Student: The target is a Tox-PAAR-like domain-containing protein from Alphaproteobacteria.

Target sequence: MSHSAARYTDKNNAIVCLSPDVCLTPRGSKDVAVPYMILSKLEASERTVKNVSFGGDEAFTMNSRTSTVTGNEAGTSGGVQSGVNTGWCRPQSNKTSFFVNGHQVIQDNCLHEMNCSGPDGSSNTLGKLMFVDTDGRGRDG

Starting minibinder: GDEDDEDEAEQNLTLKPDSNAIITIENDGDMIPISAKEILKLVKKNTDKIIKKGKKLYRVEARKEKEGKKGELTITIKVIKVQ

Predicted starting complex, target first:
């Protein structure tokens, strides 16, 4: 059963990178490229849907974003493609069978652009949404 | 039936009593839009809805899972290809 993404605040559900997030990292007088394993929790969501919820939290759709990743904090000179660390994530086009108000609901394994320079900015790596725990807000009812 | 996993699209969501949302569930290449008002009506009457798309028939089931303090309903919706 696929799980629909929402702005979950009490779960380990996250967008997890498929490839390392390569960021320029200060080493002495130079920057070096260092691979980081990153994730983004849906708690940091923006542009969620107000009139439909999953597990008590606002629905997360193709229009939604997360505002930060964790794991690349040391890469302060920024992603080799995006120029930032701790950046945004956005859903990549991926088929699901479920829409709310004309926007595709994000479900398990949906691909995301990660460590982006803004909510619609340049991407640095690719990840996917994973539900590590199926008992989030759904366990309330 | 015994082919629910292959011919069925199932989703869970929570709707306020006055929701004006439009829910669309895709099955077999067809986009099946159902208003929140219609979903809530199906739950209240405990009835199914049949939707015809060309020669295909879909059955829409809506089942209440939980009712919240402000009357919001958590609902399981199924769109089942029956023909």
């Amino acid at each position: 059963m696929s799980h629909s993404a929402a702005r979950y605040t009490d779960k380990n559900n996250a967008i997890v990178c498929l490839s390392p997030d390569v960021c320029l990292t200060p080493r002495g007088s130079k920057d070096v490229a260092v691979p980081y394993m990153i994730l983004s929790k849906l708690e940091a969501s923006e542009r969620t849907v107000k009139n439909v919820s999953f597990g008590g939290d606002e629905a997360f759709t193709m229009n939604s974003r997360t505002s930060t990743v964790t794991g690349n904090e040391a890469g302060t000179s920024g992603g080799v493609q995006s120029g930032v660390n701790t950046g945004w994530c956005r859903p990549q086009s991926n088929k699901t069978s479920f829409f709310v108000n004309g926007h595709q609901v994000i479900q398990d394994n949906c691909l995301h652009e990660m460590n982006c320079s803004g909510p619609d900015g340049s991407s640095n790596t690719l990840g996917k949404l994973m539900f590590v725990d199926t008992d989030g807000r759904g366990r309330d009812g | 039936g015994d082919e629910d996993d292959e011919d069925e699209a199932e989703q869970n969501l929570t709707l306020k009593p006055d929701s004006n949302a439009i829910i669309t569930i895709e099955n077999d290449g067809d986009m099946i839009p159902i208003s929140a008002k219609e979903i809530l009506k199906l739950v209240k009457k405990n009835t199914d809805k049949i939707i015809k798309k060309g020669k295909k028939l879909y059955r829409v089931e809506a089942r209440k899972e939980k009712e919240g303090k402000k009357g919001e309903l958590t609902i399981t919706i199924k769109v089942i290809k029956v023909q």

Tutor: All structures here, and every rise or fall in binding, are computed predictions that no measurement has confirmed.

Student: What comes of changing the binder's leucine 13 to phenylalanine and glutamate 26 to valine?

Tutor: The design is expected to be a stronger binder and becomes the running best. On the binder's first strand, Phe13 keeps leucine's contacts with the target's Val52 and Phe54 and also reaches Phe98. On the second, Val26 keeps the backbone hydrogen bond to the target's Ser97 and adds packing against Phe99. Either could help by covering more nonpolar surface.

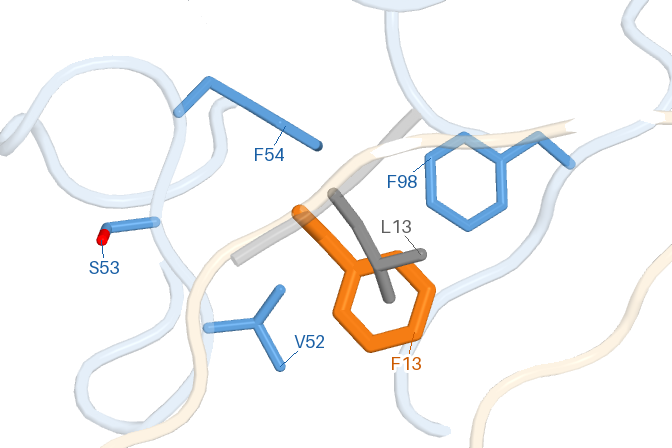
Leucine 13 to phenylalanine beside the target's Val52, Phe54 and Phe98, with the old side chain gray, the new one orange and target residues blue. Each close-up shows one of several predicted models, with close polar atoms joined by dashes; a bond that most other predictions lack is treated as absent in the text.

Student: And asparagine 12 to threonine with asparagine 20 to aspartate?

Tutor: That ranks about the same, so the running best stands. Residue 12 only grazes the target's Phe54 either way, and loop residue 20 still hydrogen-bonds to the target's Asn51. The binder's Lys16 and Ser19 gain contacts with Asn51, to no evident benefit.

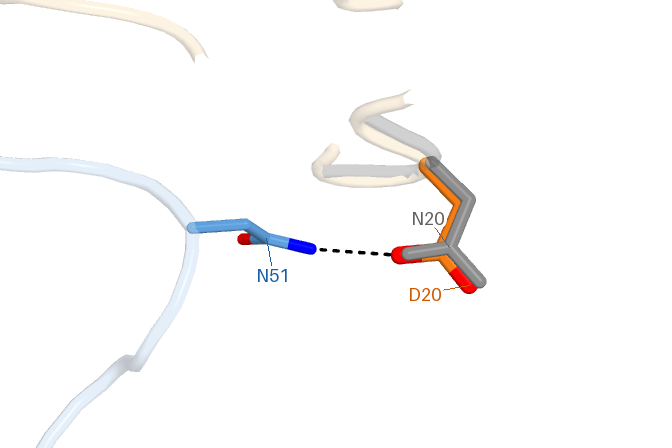
Asparagine 20 to aspartate beside the target's Asn51.

Student: How about glutamine 11 to isoleucine and asparagine 20 to glutamine?

Tutor: It ranks worse. Ile11 adds the target's Phe54 to its contact with Phe98, but the binder's Phe13 loses Phe98. The longer Gln20 gives up the hydrogen bond to the target's Asn51, although the binder's Ser19 forms one. Those losses may outweigh the gains.

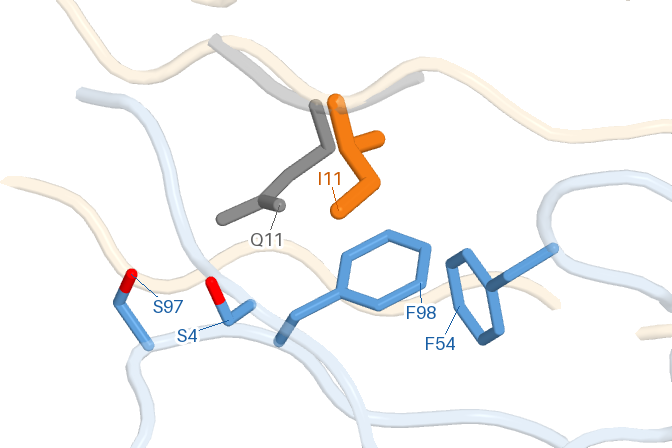
Glutamine 11 to isoleucine near the target's Ser4, Phe54 and Phe98.

Student: Take asparagine 12 to histidine, phenylalanine 13 to leucine, leucine 15 to lysine and isoleucine 22 to threonine.

Tutor: A far weaker binder is expected, with no reliable placement on the target. Leu13 undoes the aromatic substitution, and Lys15 may put a charge near the target's nonpolar Val52. Ile22 had bonded to the target's Asn101 through its backbone, as threonine also could. No single cause can be picked out.

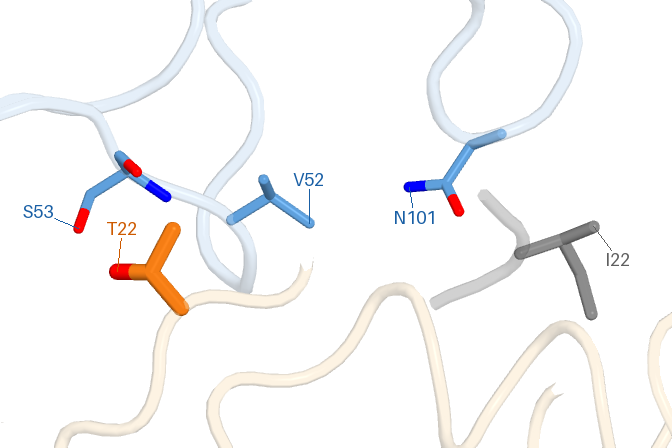
Isoleucine 22 to threonine, overlaid on the earlier pose, near the target's Val52 and Asn101.

Student: What about glutamate 10 to lysine, asparagine 20 to aspartate and lysine 69 to aspartate?

Tutor: This ranks better, and all three substitutions join the running best. The contacts don't explain why: residues 10 and 69 have no lasting contact with the target before or after, and Asp20 simply preserves the hydrogen bond to the target's Asn51.

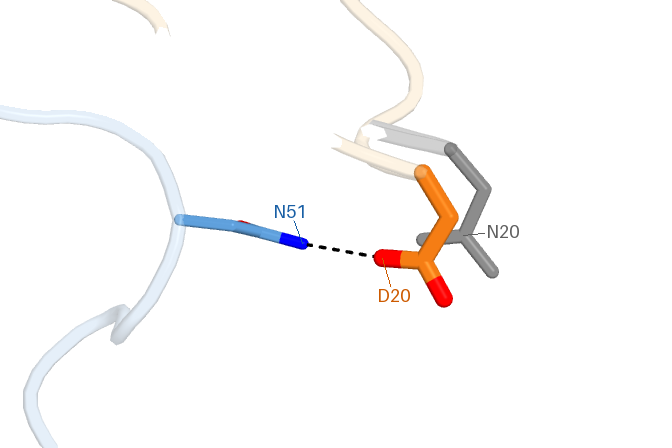
Asparagine 20 to aspartate next to the target's Asn51.

Student: Suppose we change isoleucine 23 to valine, threonine 24 to leucine and isoleucine 25 to leucine?

Tutor: The design ranks far worse. Leu24 keeps its backbone bond and packing with the target's Phe99, and Leu25 gains Phe98. But the shorter Val23 no longer reaches the target's Val100, and the binder's Met31 loses Phe99. Even conservative swaps may loosen this strand's fit.

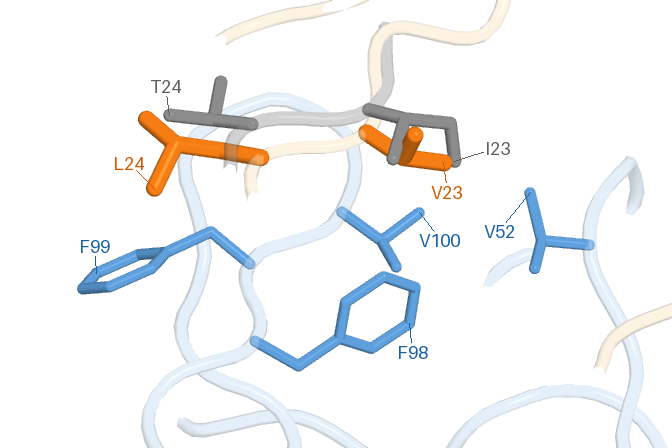
Threonine 24 to leucine and isoleucine 23 to valine beside the target's Phe98, Phe99 and Val100.

Student: And lysine 10 to glutamine, phenylalanine 13 to asparagine, isoleucine 22 to proline and isoleucine 23 to valine?

Tutor: That is expected to be a much weaker binder, and its position becomes uncertain. Asn13 replaces the ring that lay against the target's Val52, Phe54 and Phe98 with a polar group. Pro22 lacks a backbone NH, which probably disrupts pairing with the target's Asn101, and residue 23 is shortened again.

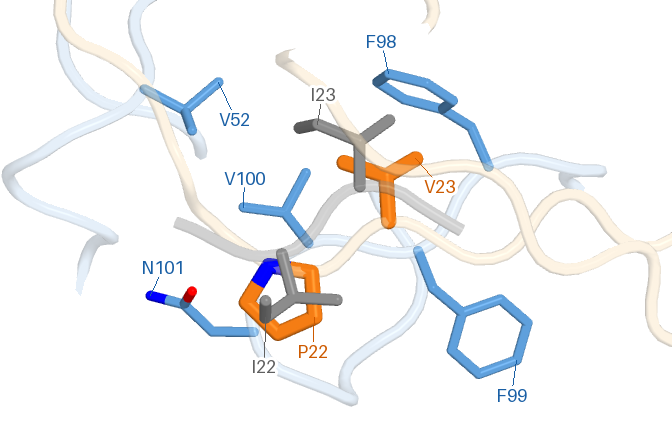
Isoleucine 22 to proline and isoleucine 23 to valine near the target's Phe98, Val100 and Asn101.

Student: How do lysine 10 to glutamine, asparagine 12 to histidine and threonine 14 to arginine fare?

Tutor: They rank far worse, for reasons the contacts leave unclear. Arg14 retains the backbone bond to the target's Ser53, and His12 still brushes Phe54, losing only faint contacts with Asp140 and Gly141. Threonine's branched side chain favors strands, so replacing it might contribute.

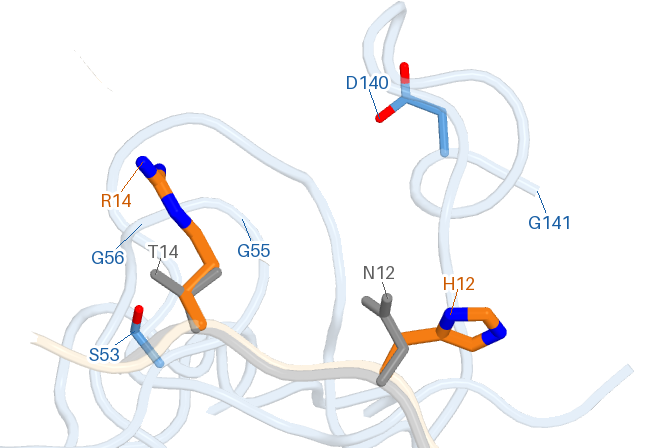
Threonine 14 to arginine and asparagine 12 to histidine near the target's Ser53, Asp140 and Gly141.

Student: What of lysine 16 to proline, isoleucine 22 to lysine and glutamate 61 to arginine?

Tutor: The ranking is essentially unchanged, and nothing is carried forward. In the loop, Pro16 trades a hydrogen bond to the target's Lys50 backbone for packing on Asn51. Residue 61 stays out of the interface. Lys22 keeps the bonds to the target's Asn101, suggesting that the backbone matters more than the side chain there.

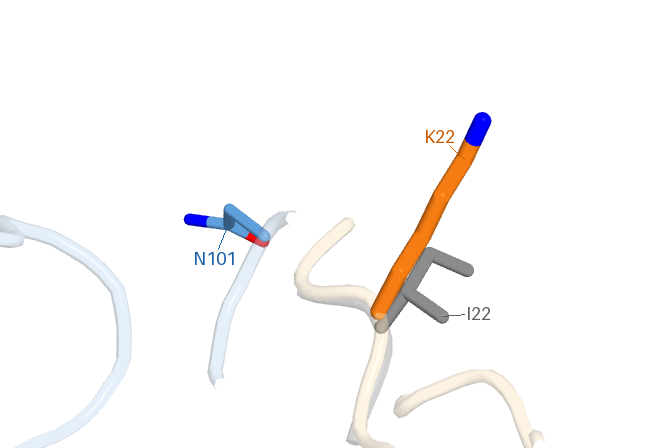
Isoleucine 22 to lysine beside the target's Asn101.

Student: Consider alanine 9 to leucine, asparagine 12 to threonine, leucine 15 to threonine and isoleucine 25 to alanine.

Tutor: A stronger binder is expected, and it becomes the running best. Leu9 reaches the target's Ser97 and Phe98, where alanine made no stable contact. Thr15 turns a glancing contact into a hydrogen bond with the target's Asn51 backbone, Ala25 settles against Phe98, and Thr12 stays peripheral. Together these apparently outweigh the binder's lost contacts: Phe13 with Phe98, Ser19 with Asn51, and Thr24's packing with Phe99.

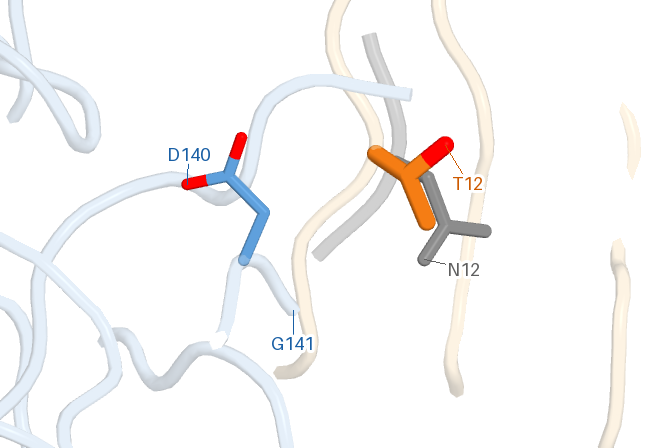
Asparagine 12 to threonine near the target's Asp140 and Gly141.

Student: And phenylalanine 13 to proline, alanine 25 to asparagine and valine 79 to isoleucine?

Tutor: Far worse in rank, with no dependable pose. Pro13 removes the ring from the target's Val52 and Phe54 and may distort the strand. Asn25 puts a polar group where alanine met the target's Phe98. Val79 lay outside the interface.

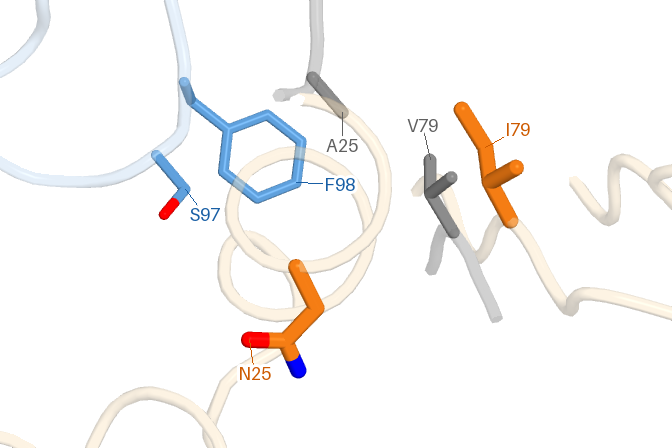
Alanine 25 to asparagine and valine 79 to isoleucine, overlaid on the earlier pose, with the target's Ser97 and Phe98.

Student: What happens with leucine 9 to isoleucine, lysine 10 to glutamate, threonine 14 to aspartate and alanine 21 to threonine?

Tutor: It is expected to be a far weaker binder, with no settled arrangement. Aspartate suits strands poorly, so Asp14 may weaken pairing with the target's Ser53. Ile9 also reshapes a side chain that rested on the target's Phe98, while Lys10 and Ala21 had only light contacts.

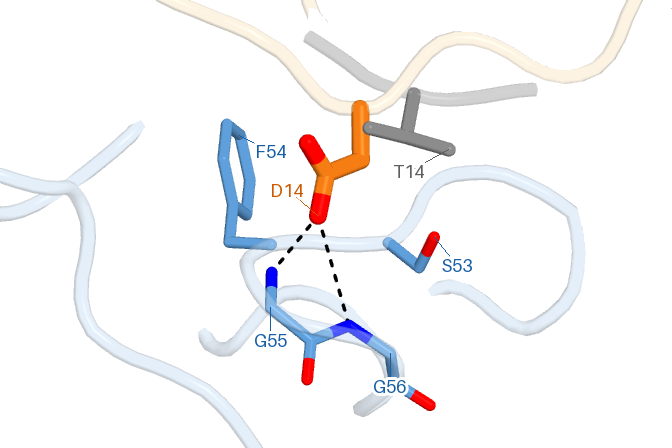
Threonine 14 to aspartate near the target's Ser53 and Phe54.

Student: How about glutamine 11 to glutamate, phenylalanine 13 to leucine and alanine 25 to glutamate?

Tutor: The design ranks much worse and cannot be placed with confidence. Gln11 had hydrogen-bonded to the target's Ser4 and packed against Phe54 and Phe98, and Ala25 also met Phe98. Burying negative charges by those rings is probably costly, and Leu13 offers less surface.

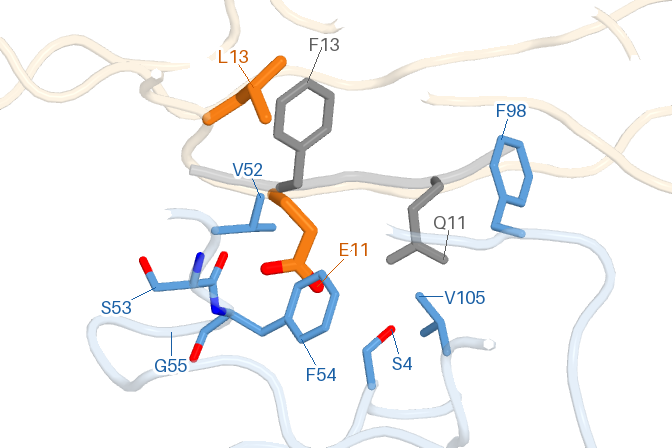
Glutamine 11 to glutamate and phenylalanine 13 to leucine, overlaid on the earlier pose, near the target's Ser4, Phe54 and Phe98.

Student: And lysine 10 to glutamate, alanine 25 to isoleucine, valine 26 to methionine and glutamate 61 to arginine?

Tutor: Expect a weaker binder. Ile25 still meets the target's Phe98, but the binder's Leu9 loses both Ser97 and Phe98, perhaps through crowding. Met26 shifts its packing from the target's Phe99 to Ser97, though the binder's Thr24 regains Phe99. Neither Glu10 nor Arg61 holds a contact.

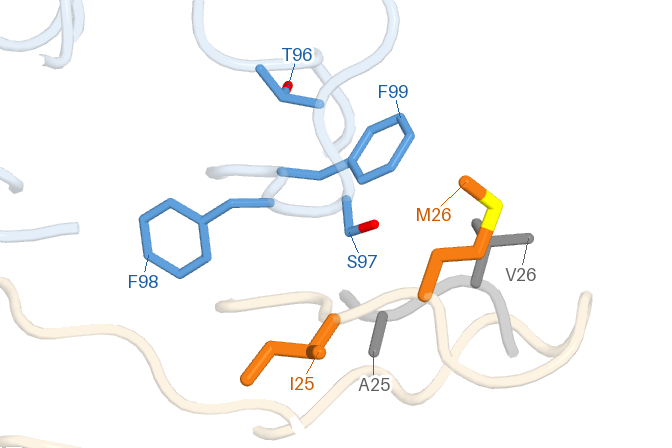
Valine 26 to methionine and alanine 25 to isoleucine beside the target's Ser97, Phe98 and Phe99.

Student: What about alanine 21 to leucine with isoleucine 23 to tyrosine?

Tutor: This ranks far worse, and no trustworthy pose emerges. Ala21 sat lightly against the target's Asn51, Val52 and Asn101, while Ile23 packed against Phe98 and Val100. Either larger replacement may lack room.

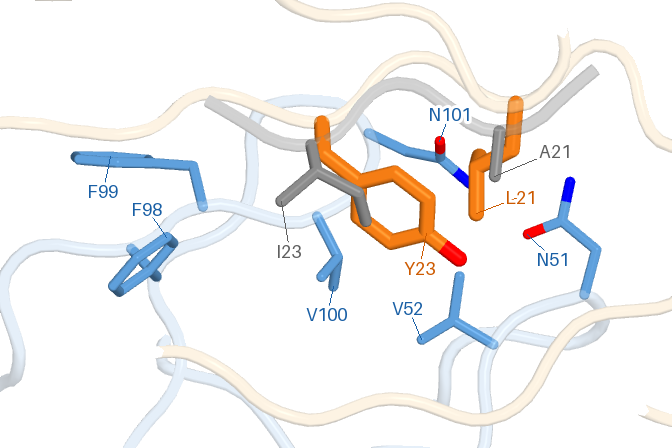
Isoleucine 23 to tyrosine and alanine 21 to leucine, overlaid on the earlier pose, near the target's Asn51, Phe98 and Val100.

Student: And glutamine 11 to tyrosine, isoleucine 23 to methionine and alanine 25 to proline?

Tutor: A much weaker binder is expected. Tyr11 exchanges its contacts with the target's Ser4 and Phe54 for a bond to the Ser97 backbone, and Met23 additionally reaches Val52. Pro25 still touches the target's Phe98 but may strain the strand, and the binder's Leu9 again loses its packing.

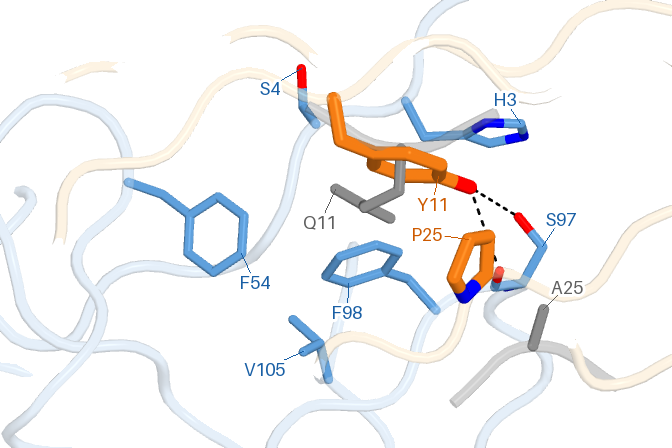
Glutamine 11 to tyrosine and alanine 25 to proline near the target's Ser4, Phe54, Ser97 and Phe98.

Student: Which design is best overall?

Tutor: The one that introduces Leu9, Thr12, Thr15 and Ala25, retaining Lys10, Phe13, Asp20, Val26 and Asp69. It ranks far better than the start, with a confidently predicted interface.

Its sequence is: GDEDDEDELKQTFTTKPDSDAIITAVNDGDMIPISAKEILKLVKKNTDKIIKKGKKLYRVEARKEKEGDKGELTITIKVIKVQ

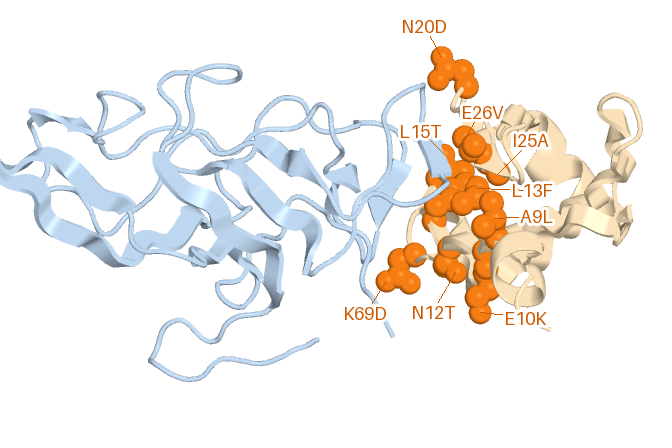
The final complex, target pale blue and binder pale orange, with side chains that differ from the start as orange spheres.

Student: So what does this target want from a binder?

Tutor: The predictions favor two strands that pair with the target's backbone: binder residue 14 with Ser53, and residues 22, 24 and 26 with Asn101, Phe99 and Ser97.

They also favor fitted nonpolar side chains on the target's hydrophobic patch: Leu9 and a small Ala25 on Phe98, an aromatic Phe13 on Val52 and Phe54, Ile23 on Phe98 and Val100, and Val26 on Phe99. At the edges, the binder's Gln11 bonds to the target's Ser4 while packing on the rings, and the short, polar Thr15 and Asp20 bond to Asn51.

The predictions argue against prolines in the pairing strands, charges facing the patch, extra bulk at binder position 21, and replacing Thr14 or Ile23. Since substitutions always come in groups here, each preference remains an inference.